The target is a thioesterase family protein from Halieaceae, possibly a single domain of it, and the binder is a nanobody.

Target sequence: MVISPRFYETDAQGHISNVSIVGWFEAARTSLLTRVLADDVSSQVQWMLANVNIDYLAETYFGSDVTIVLDKVTVGNTSLIMDCVMTQEGRECVRGRAVLVNIDPNSRKKQPVSDELRRKIQGLLPEA

Starting nanobody: EVQLVESGGGLVQAGGSLRLSCVASGITISRRVLAWYRQPPGNERDWVATILRDVTTYADSVKGRFTVSRDNAKNTLYLQMNSLEPEDTATYYCWDDKSKIWGQGTLVTVSS

Predicted starting complex, target first:
């Protein structure tokens, strides 16, 4: 996912704000998960964010695009861990890890990740 | 009750442009994750684009040709399709992530 930072997403020194970065990781995760649901009975999954960790490894600047890619995915029984990496000008700047819980939108209870959904989520990574 | 109604489909020549609309009711689109999908004749439904707040993402096959936008005053999501190709022929659906509701679809046919 490629993002062109906007001026209002920067601090007074022209560095991209931490709030914007968190939002971009959310957008990256959301975009990836919407792909998985395209032809499925898609239907019956609600992902709830349980935890986010953001490691700021280098500063990010206005004026160059950033790229967010999925680096690793771990699928548990009722949960999903997505590790994404943001780069700018070929330099790794930020790592984001998110823990998402699979919720049945009708009962509002945790539900197991089905074998089909597990395979589709694991297919989001480039060939391993 | 969440409803999504697509419109703006039709027949267009290759290289042409169309703008699709998805009018929403029962939700306020400005805070929603919304997406466009398409189903080519005889094929499965494919992801086209997703919008969350000001961030848009696109399938590689449409990147640079298609643009998603929303008009909060009209509670409407748009898909601007430029440089259309026969491979873009499909029924186009909009989708709301939170409610899991699809629209009824609008047919786009691109002739050579």

The site centers on a helical stretch of the target from G23 to R35, flanked by residues near the N-terminus and by the segment from L37 to Q46. The nanobody meets it through its binding loops, especially CDR2, and some framework residues. Numbering is sequential along each chain and follows no antibody scheme.

All structures here are models, and every gain, loss or tie in binding comes from computation, not measurement. Each design mutates the working design, initially the starting nanobody, and its mutations are kept only if it is predicted to bind better.

## Design 1

What does L52F/T57I do in CDR2? The pair is predicted to be harmful. Binder L52 originally rests against target E26 and A27, while binder T57 touches target M1 and S31 and hydrogen-bonds to the latter. The variant has no reliable pose, so its contacts are unknown. Added bulk or the lost hydroxyl could be responsible.

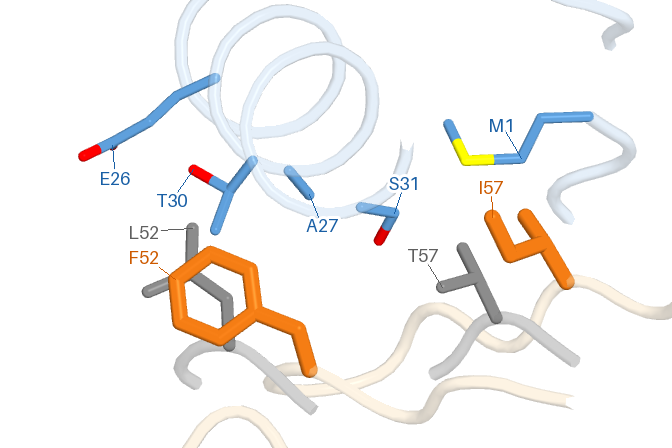
L52F/T57I near target M1, E26, A27, T30 and S31, with old side chains gray, new ones orange and target residues blue. Here and below, any dashes link polar atoms that lie close in one sampled model; only those that persist from model to model count as bonds in the text.

## Design 2

How does T57A/K100E fare? Predicted binding is reduced, and the model cannot place the nanobody with confidence. Alanine lacks the hydroxyl that bonds to target S31. Glutamate reverses the charge of CDR3's K100 and cannot donate its hydrogen bond to the backbone of target V45. Either loss might matter.

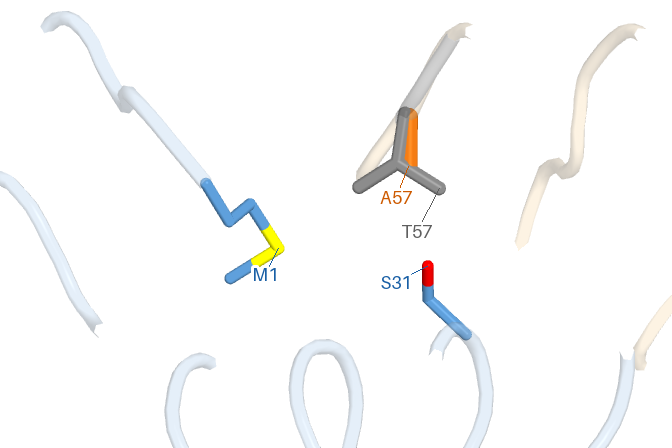
T57A, laid onto the earlier design's pose, beside target M1 and S31.

## Design 3

What follows from V55W in CDR2? It is predicted to be deleterious. The small valine lies against target M1 and A27, whereas tryptophan yields no dependable complex. Its broad double ring may be hard to accommodate here.

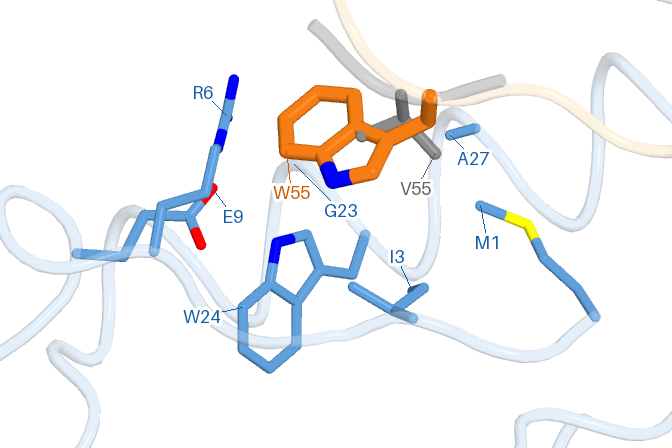
V55W among target M1, I3, R6, E9, G23, W24 and A27.

## Design 4

And L52G/T57V? This design is predicted to bind worse, with an uncertain pose. Glycine removes the side chain that meets target E26 and A27 and may loosen CDR2. Valine keeps threonine's shape but cannot hydrogen-bond to target S31. The two effects cannot be separated.

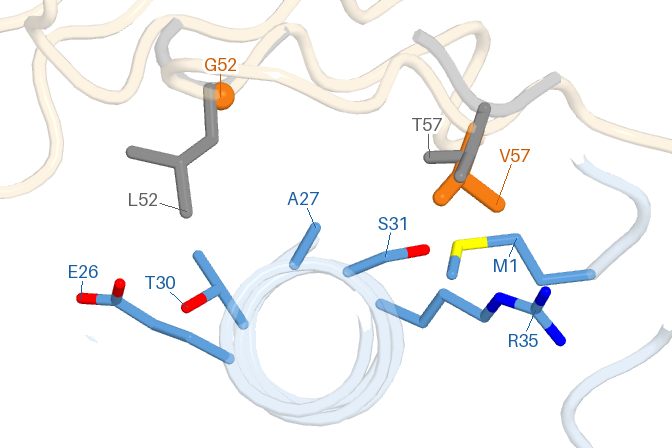
L52G/T57V, laid onto the earlier design's pose, near target M1, E26, A27, T30, S31 and R35.

## Design 5

What is the effect of D54F/V55I? Together they are predicted to be harmful, and no convincing pose emerges. Phenylalanine cannot reproduce binder D54's hydrogen bond to target Y8, and isoleucine adds bulk beside target M1 and A27. A nonpolar ring may be ill suited to the polar surroundings of binder position 54.

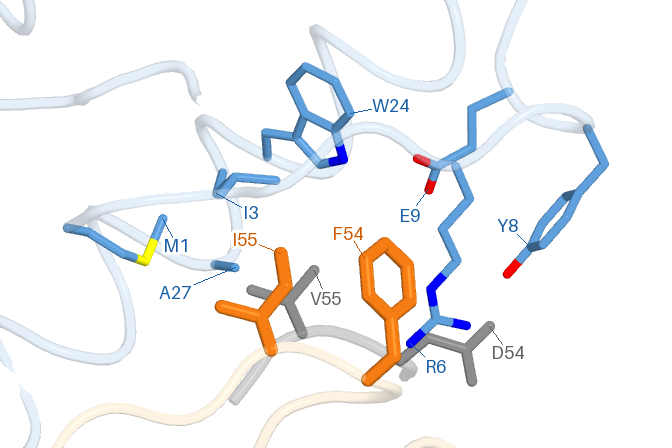
D54F/V55I near target M1, I3, R6, Y8, E9, W24 and A27.

## Design 6

How does K98Y in CDR3 affect binding? Predicted binding is reduced. The lysine has no consistent contact with the target, and the tyrosine variant cannot be positioned reliably, so the contacts offer no explanation.

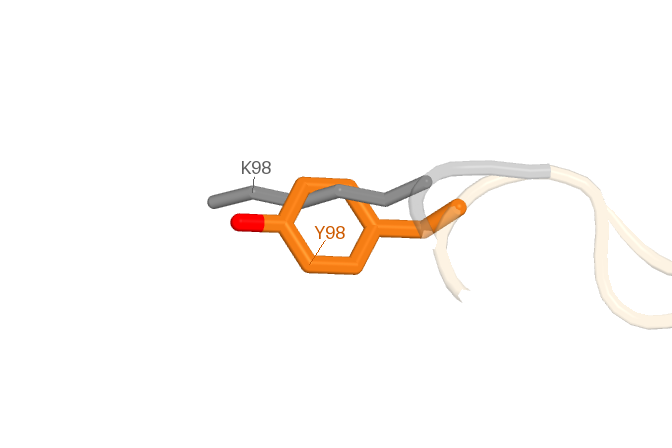
K98Y, with no target residue close enough to be drawn.

## Design 7

What comes of V33N/L52I? The combination is predicted to be deleterious and leaves the pose unresolved. In CDR1, asparagine puts a polar amide where valine lies against target T30. Isoleucine changes the branching beside target E26 and A27. Either could disturb the fit along the helix.

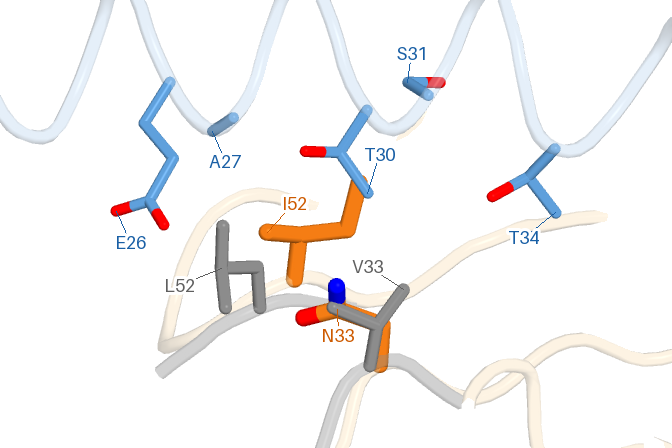
V33N/L52I near target E26, A27, T30, S31 and T34.

## Design 8

How does L52V/K100Q compare? It is predicted to bind far better and becomes the working design. Valine sits against target A27 and T30, where leucine met E26 and A27. Glutamine gives up lysine's hydrogen bond to the target V45 backbone and lies against target Q46 and P105.

Elsewhere, binder T50 gains packing against target T34, and the backbone of binder K98 hydrogen-bonds to target Q46. The shorter valine may let CDR2 settle onto the helix, though neither mutation is tested alone.

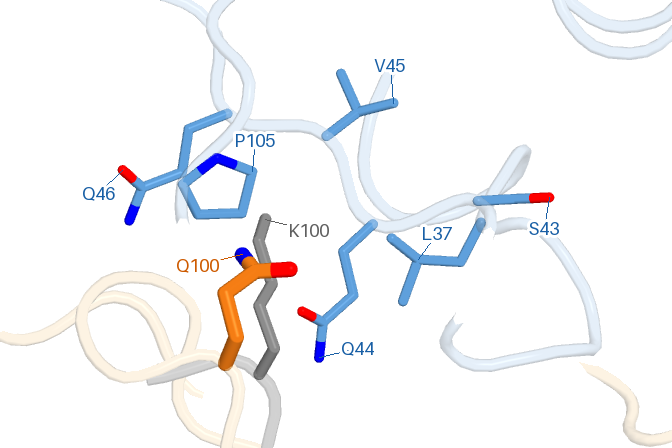
K100Q near target L37, S43, Q44, V45, Q46 and P105.

## Design 9

What happens with T57S/Q100K? Predicted binding is essentially unchanged, so T57 and Q100 stay. Serine only grazes target M1 and S31, where threonine packed and hydrogen-bonded. Lysine trades the contacts with target Q46 and P105 for its old bond to the V45 backbone, and binder K98 loses its backbone bond to target Q46. The tie hints that V52 matters more than Q100, although T57S clouds the comparison.

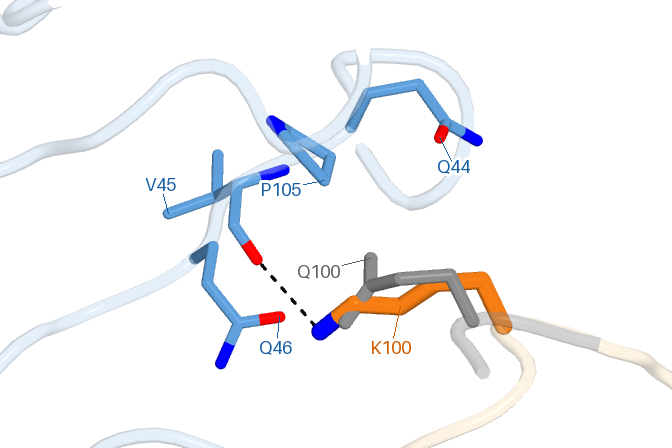
Q100K beside target Q44, V45, Q46 and P105.

## Design 10

What does V55Y do? It is predicted to be beneficial and joins the working design. Where valine touched target M1 and A27, tyrosine lies against I3, W24 and A27 and hydrogen-bonds to E9 and W24. These gains apparently outweigh the lost bonds from binder T57 to target S31 and from the binder K98 backbone to target Q46.

A slim ring tipped with a hydroxyl seems to suit this partly polar patch better than tryptophan does, although tryptophan was tried before L52V/K100Q.

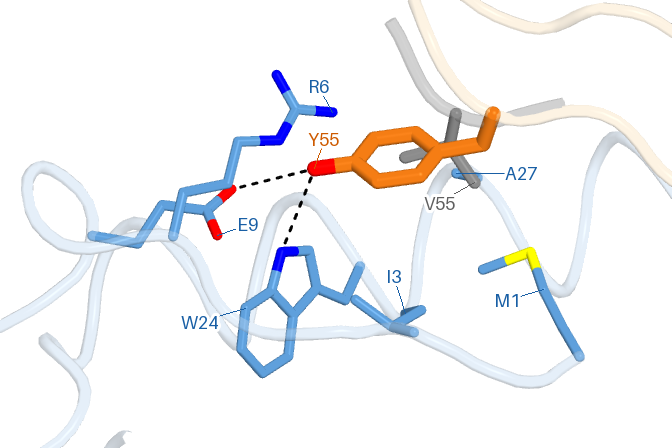
V55Y among target M1, I3, R6, E9, W24 and A27.

## Design 11

What about R32D/W95R? Predicted binding is improved, and both mutations are carried forward. In CDR1, neither arginine nor aspartate at position 32 keeps a contact with the target. In CDR3, W95 had been resting against target T34, and arginine lies against target L37 instead, presumably using its nonpolar stem. The contacts do not clearly explain the gain or show which mutation provides it.

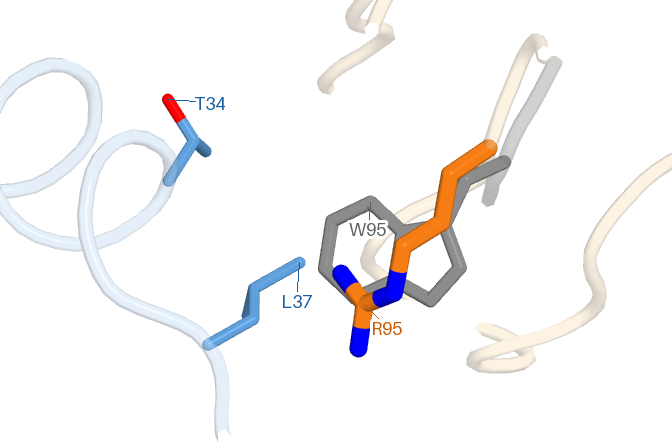
W95R beside target T34 and L37.

## Design 12

Where does A35T/T50S lead? It is predicted to bind worse. In CDR1, threonine at position 35 merely brushes target T34, as alanine did. In CDR2, serine keeps T50's hydrogen bond to target T34 but loses the packing against S31 and T34. Binder Y55 gains contact with target M1, while binder R95 leaves target L37. The missing methyl group at position 50 is a plausible cause, though it is not isolated.

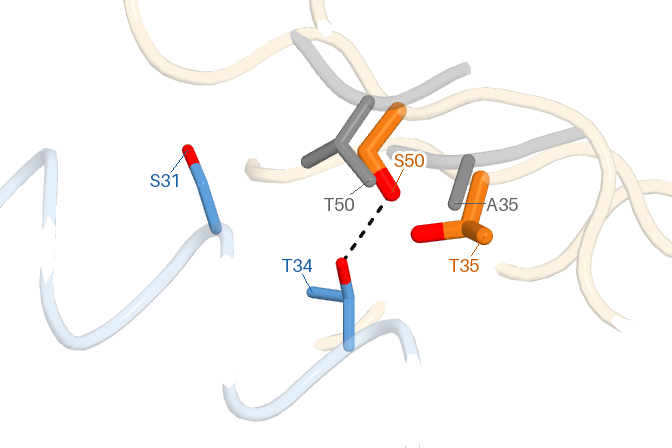
A35T/T50S beside target S31 and T34.

## Design 13

What does D54Q change? It is predicted to be neutral and is not kept. In the working design, binder D54 now forms a salt bridge with target R6. Glutamine loses this and only skims target Y8 and E9, so the bridge appears dispensable.

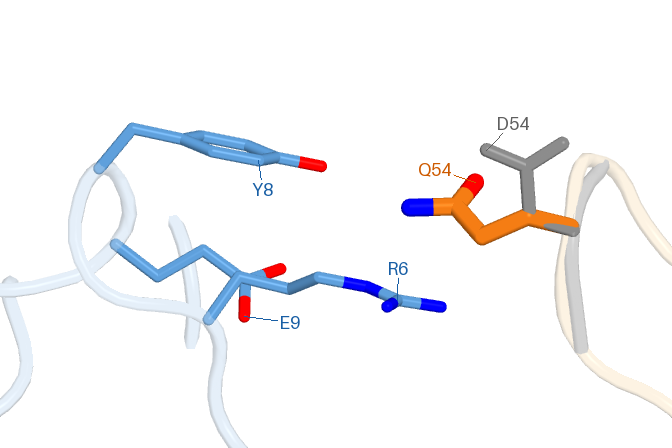
D54Q near target R6, Y8 and E9.

## Design 14

How does A35L/T57R perform? Predicted binding is sharply reduced, with no trustworthy pose. Binder A35 just reaches target T34, and binder T57 touches target M1 and again hydrogen-bonds to S31. Both replacements are much larger and could crowd the helix, and arginine also brings positive charge toward target R35.

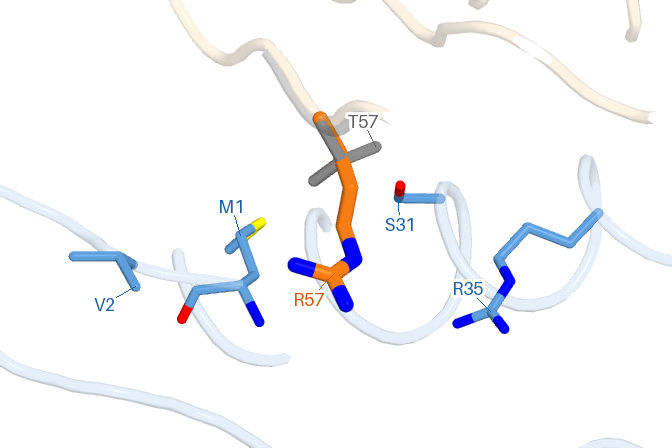
T57R, laid onto the earlier design's pose, near target M1, V2, S31 and R35.

## Design 15

What is the result of R53Y in CDR2? The mutation is predicted to be harmful. Arginine forms a salt bridge with target E26 and a hydrogen bond to the backbone of target G23, whereas tyrosine offers only a hydrogen bond to E26. Binder Y37 gains contact with target A38, but binder R95 loses target L37. A long, positive side chain probably suits this spot because it can reach both the acid and the backbone.

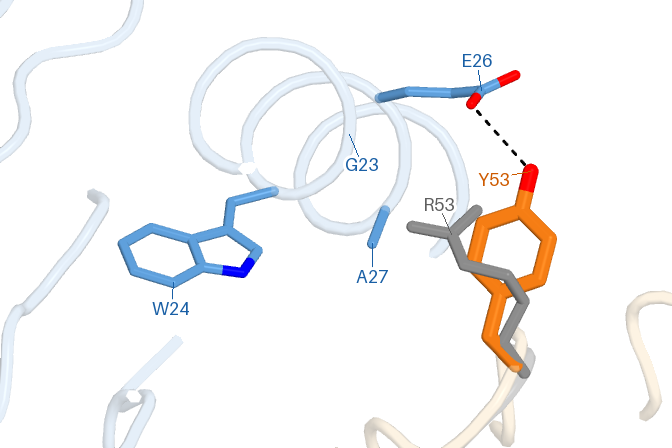
R53Y near target G23, W24, E26 and A27.

## Design 16

And D54E? It is predicted to be harmless but no improvement, so aspartate stays. Glutamate keeps the salt bridge with target R6, rests against that residue and hydrogen-bonds to target Y8. It also approaches the negatively charged target E9, and this repulsion may cancel the added contacts.

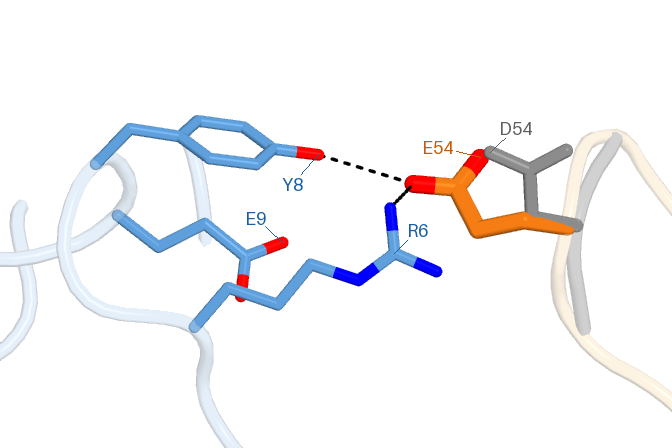
D54E near target R6, Y8 and E9.

## Design 17

What does T50W/V52M do in CDR2? The pair is predicted to be strongly deleterious, and the complex cannot be modelled with confidence. Binder T50 and V52 together cover target A27, T30, S31 and T34. Larger side chains probably hold the loop off the helix, and tryptophan also removes the hydroxyl that bonds to target T34.

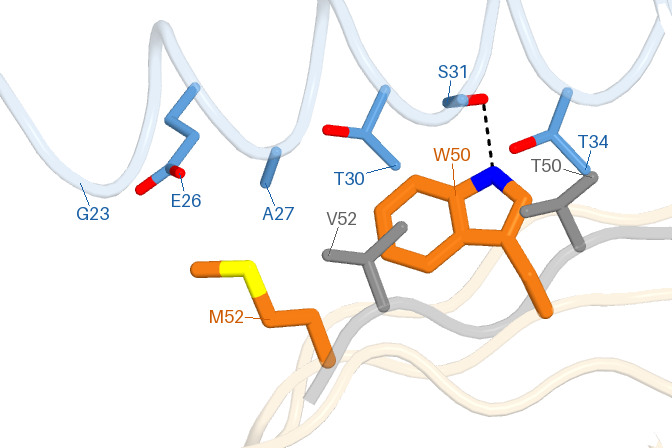
T50W/V52M near target G23, E26, A27, T30, S31 and T34.

## Design 18

How does V33P/A35Y in CDR1 fare? It is predicted to bind far worse, without a credible pose. Proline replaces the valine that meets target T30 and may distort the binder's backbone. Tyrosine puts a large ring where alanine lightly touches target T34. Either could disrupt the interface.

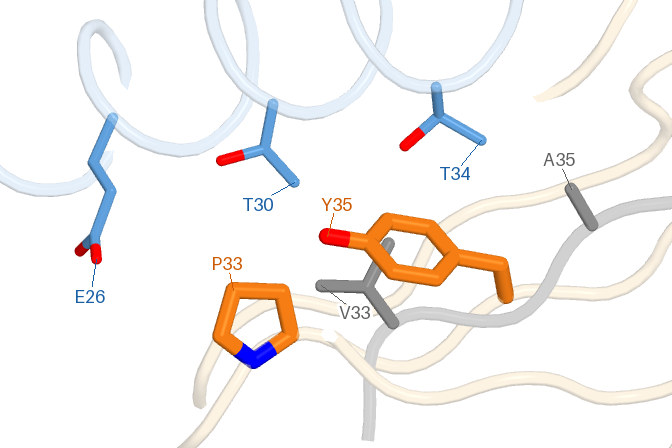
V33P/A35Y near target E26, T30 and T34.

## What this target wants

The best design is design 11, which carries R32D/L52V/V55Y/W95R/K100Q. It is predicted to bind far better than the starting nanobody, with a confidently modelled interface.

Final sequence: EVQLVESGGGLVQAGGSLRLSCVASGITISRDVLAWYRQPPGNERDWVATIVRDYTTYADSVKGRFTVSRDNAKNTLYLQMNSLEPEDTATYYCRDDKSQIWGQGTLVTVSS

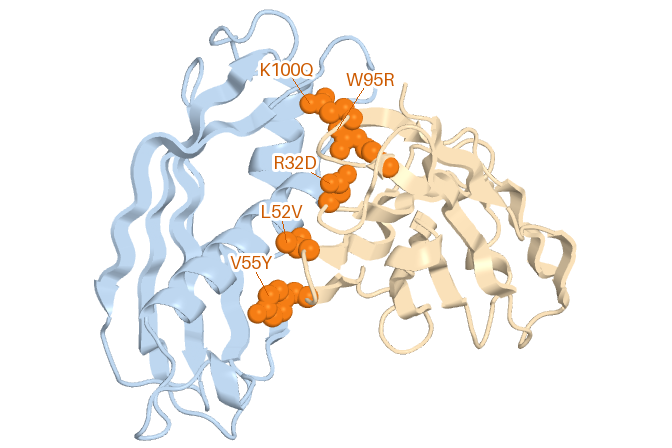
The final complex, with the target pale blue, the binder pale orange and side chains that differ from the start as orange spheres.

The predictions favor compact side chains against the target helix: binder V33 on target T30, V52 on target A27, T30 and S31, and a small A35. Threonines at binder positions 50 and 57 combine packing with hydrogen bonds to target T34 and S31, respectively.

Longer side chains are favored beside the helix, and here single mutations give the clearest evidence. Binder R53 pairs with target E26 and the G23 backbone. Binder Y55, in the final model, lies against target I3 and W24 and hydrogen-bonds to R6, E9 and W24. Binder position 54 accepts aspartate, glutamate or glutamine.

At the other end of the site, binder Y37, R95 and W102 surround target L37, and binder W47 rests on target R35, though these three framework residues are never varied. Binder Q100 meets target Q44 and the V45 backbone, and lysine also appears tolerable there.

The predictions argue against tyrosine at binder positions 53 and 98 and tryptophan at 55. Less certainly, since the evidence comes from paired mutations, they also discourage bulk at binder positions 35, 50 and 52 and loss of the hydroxyl at 57.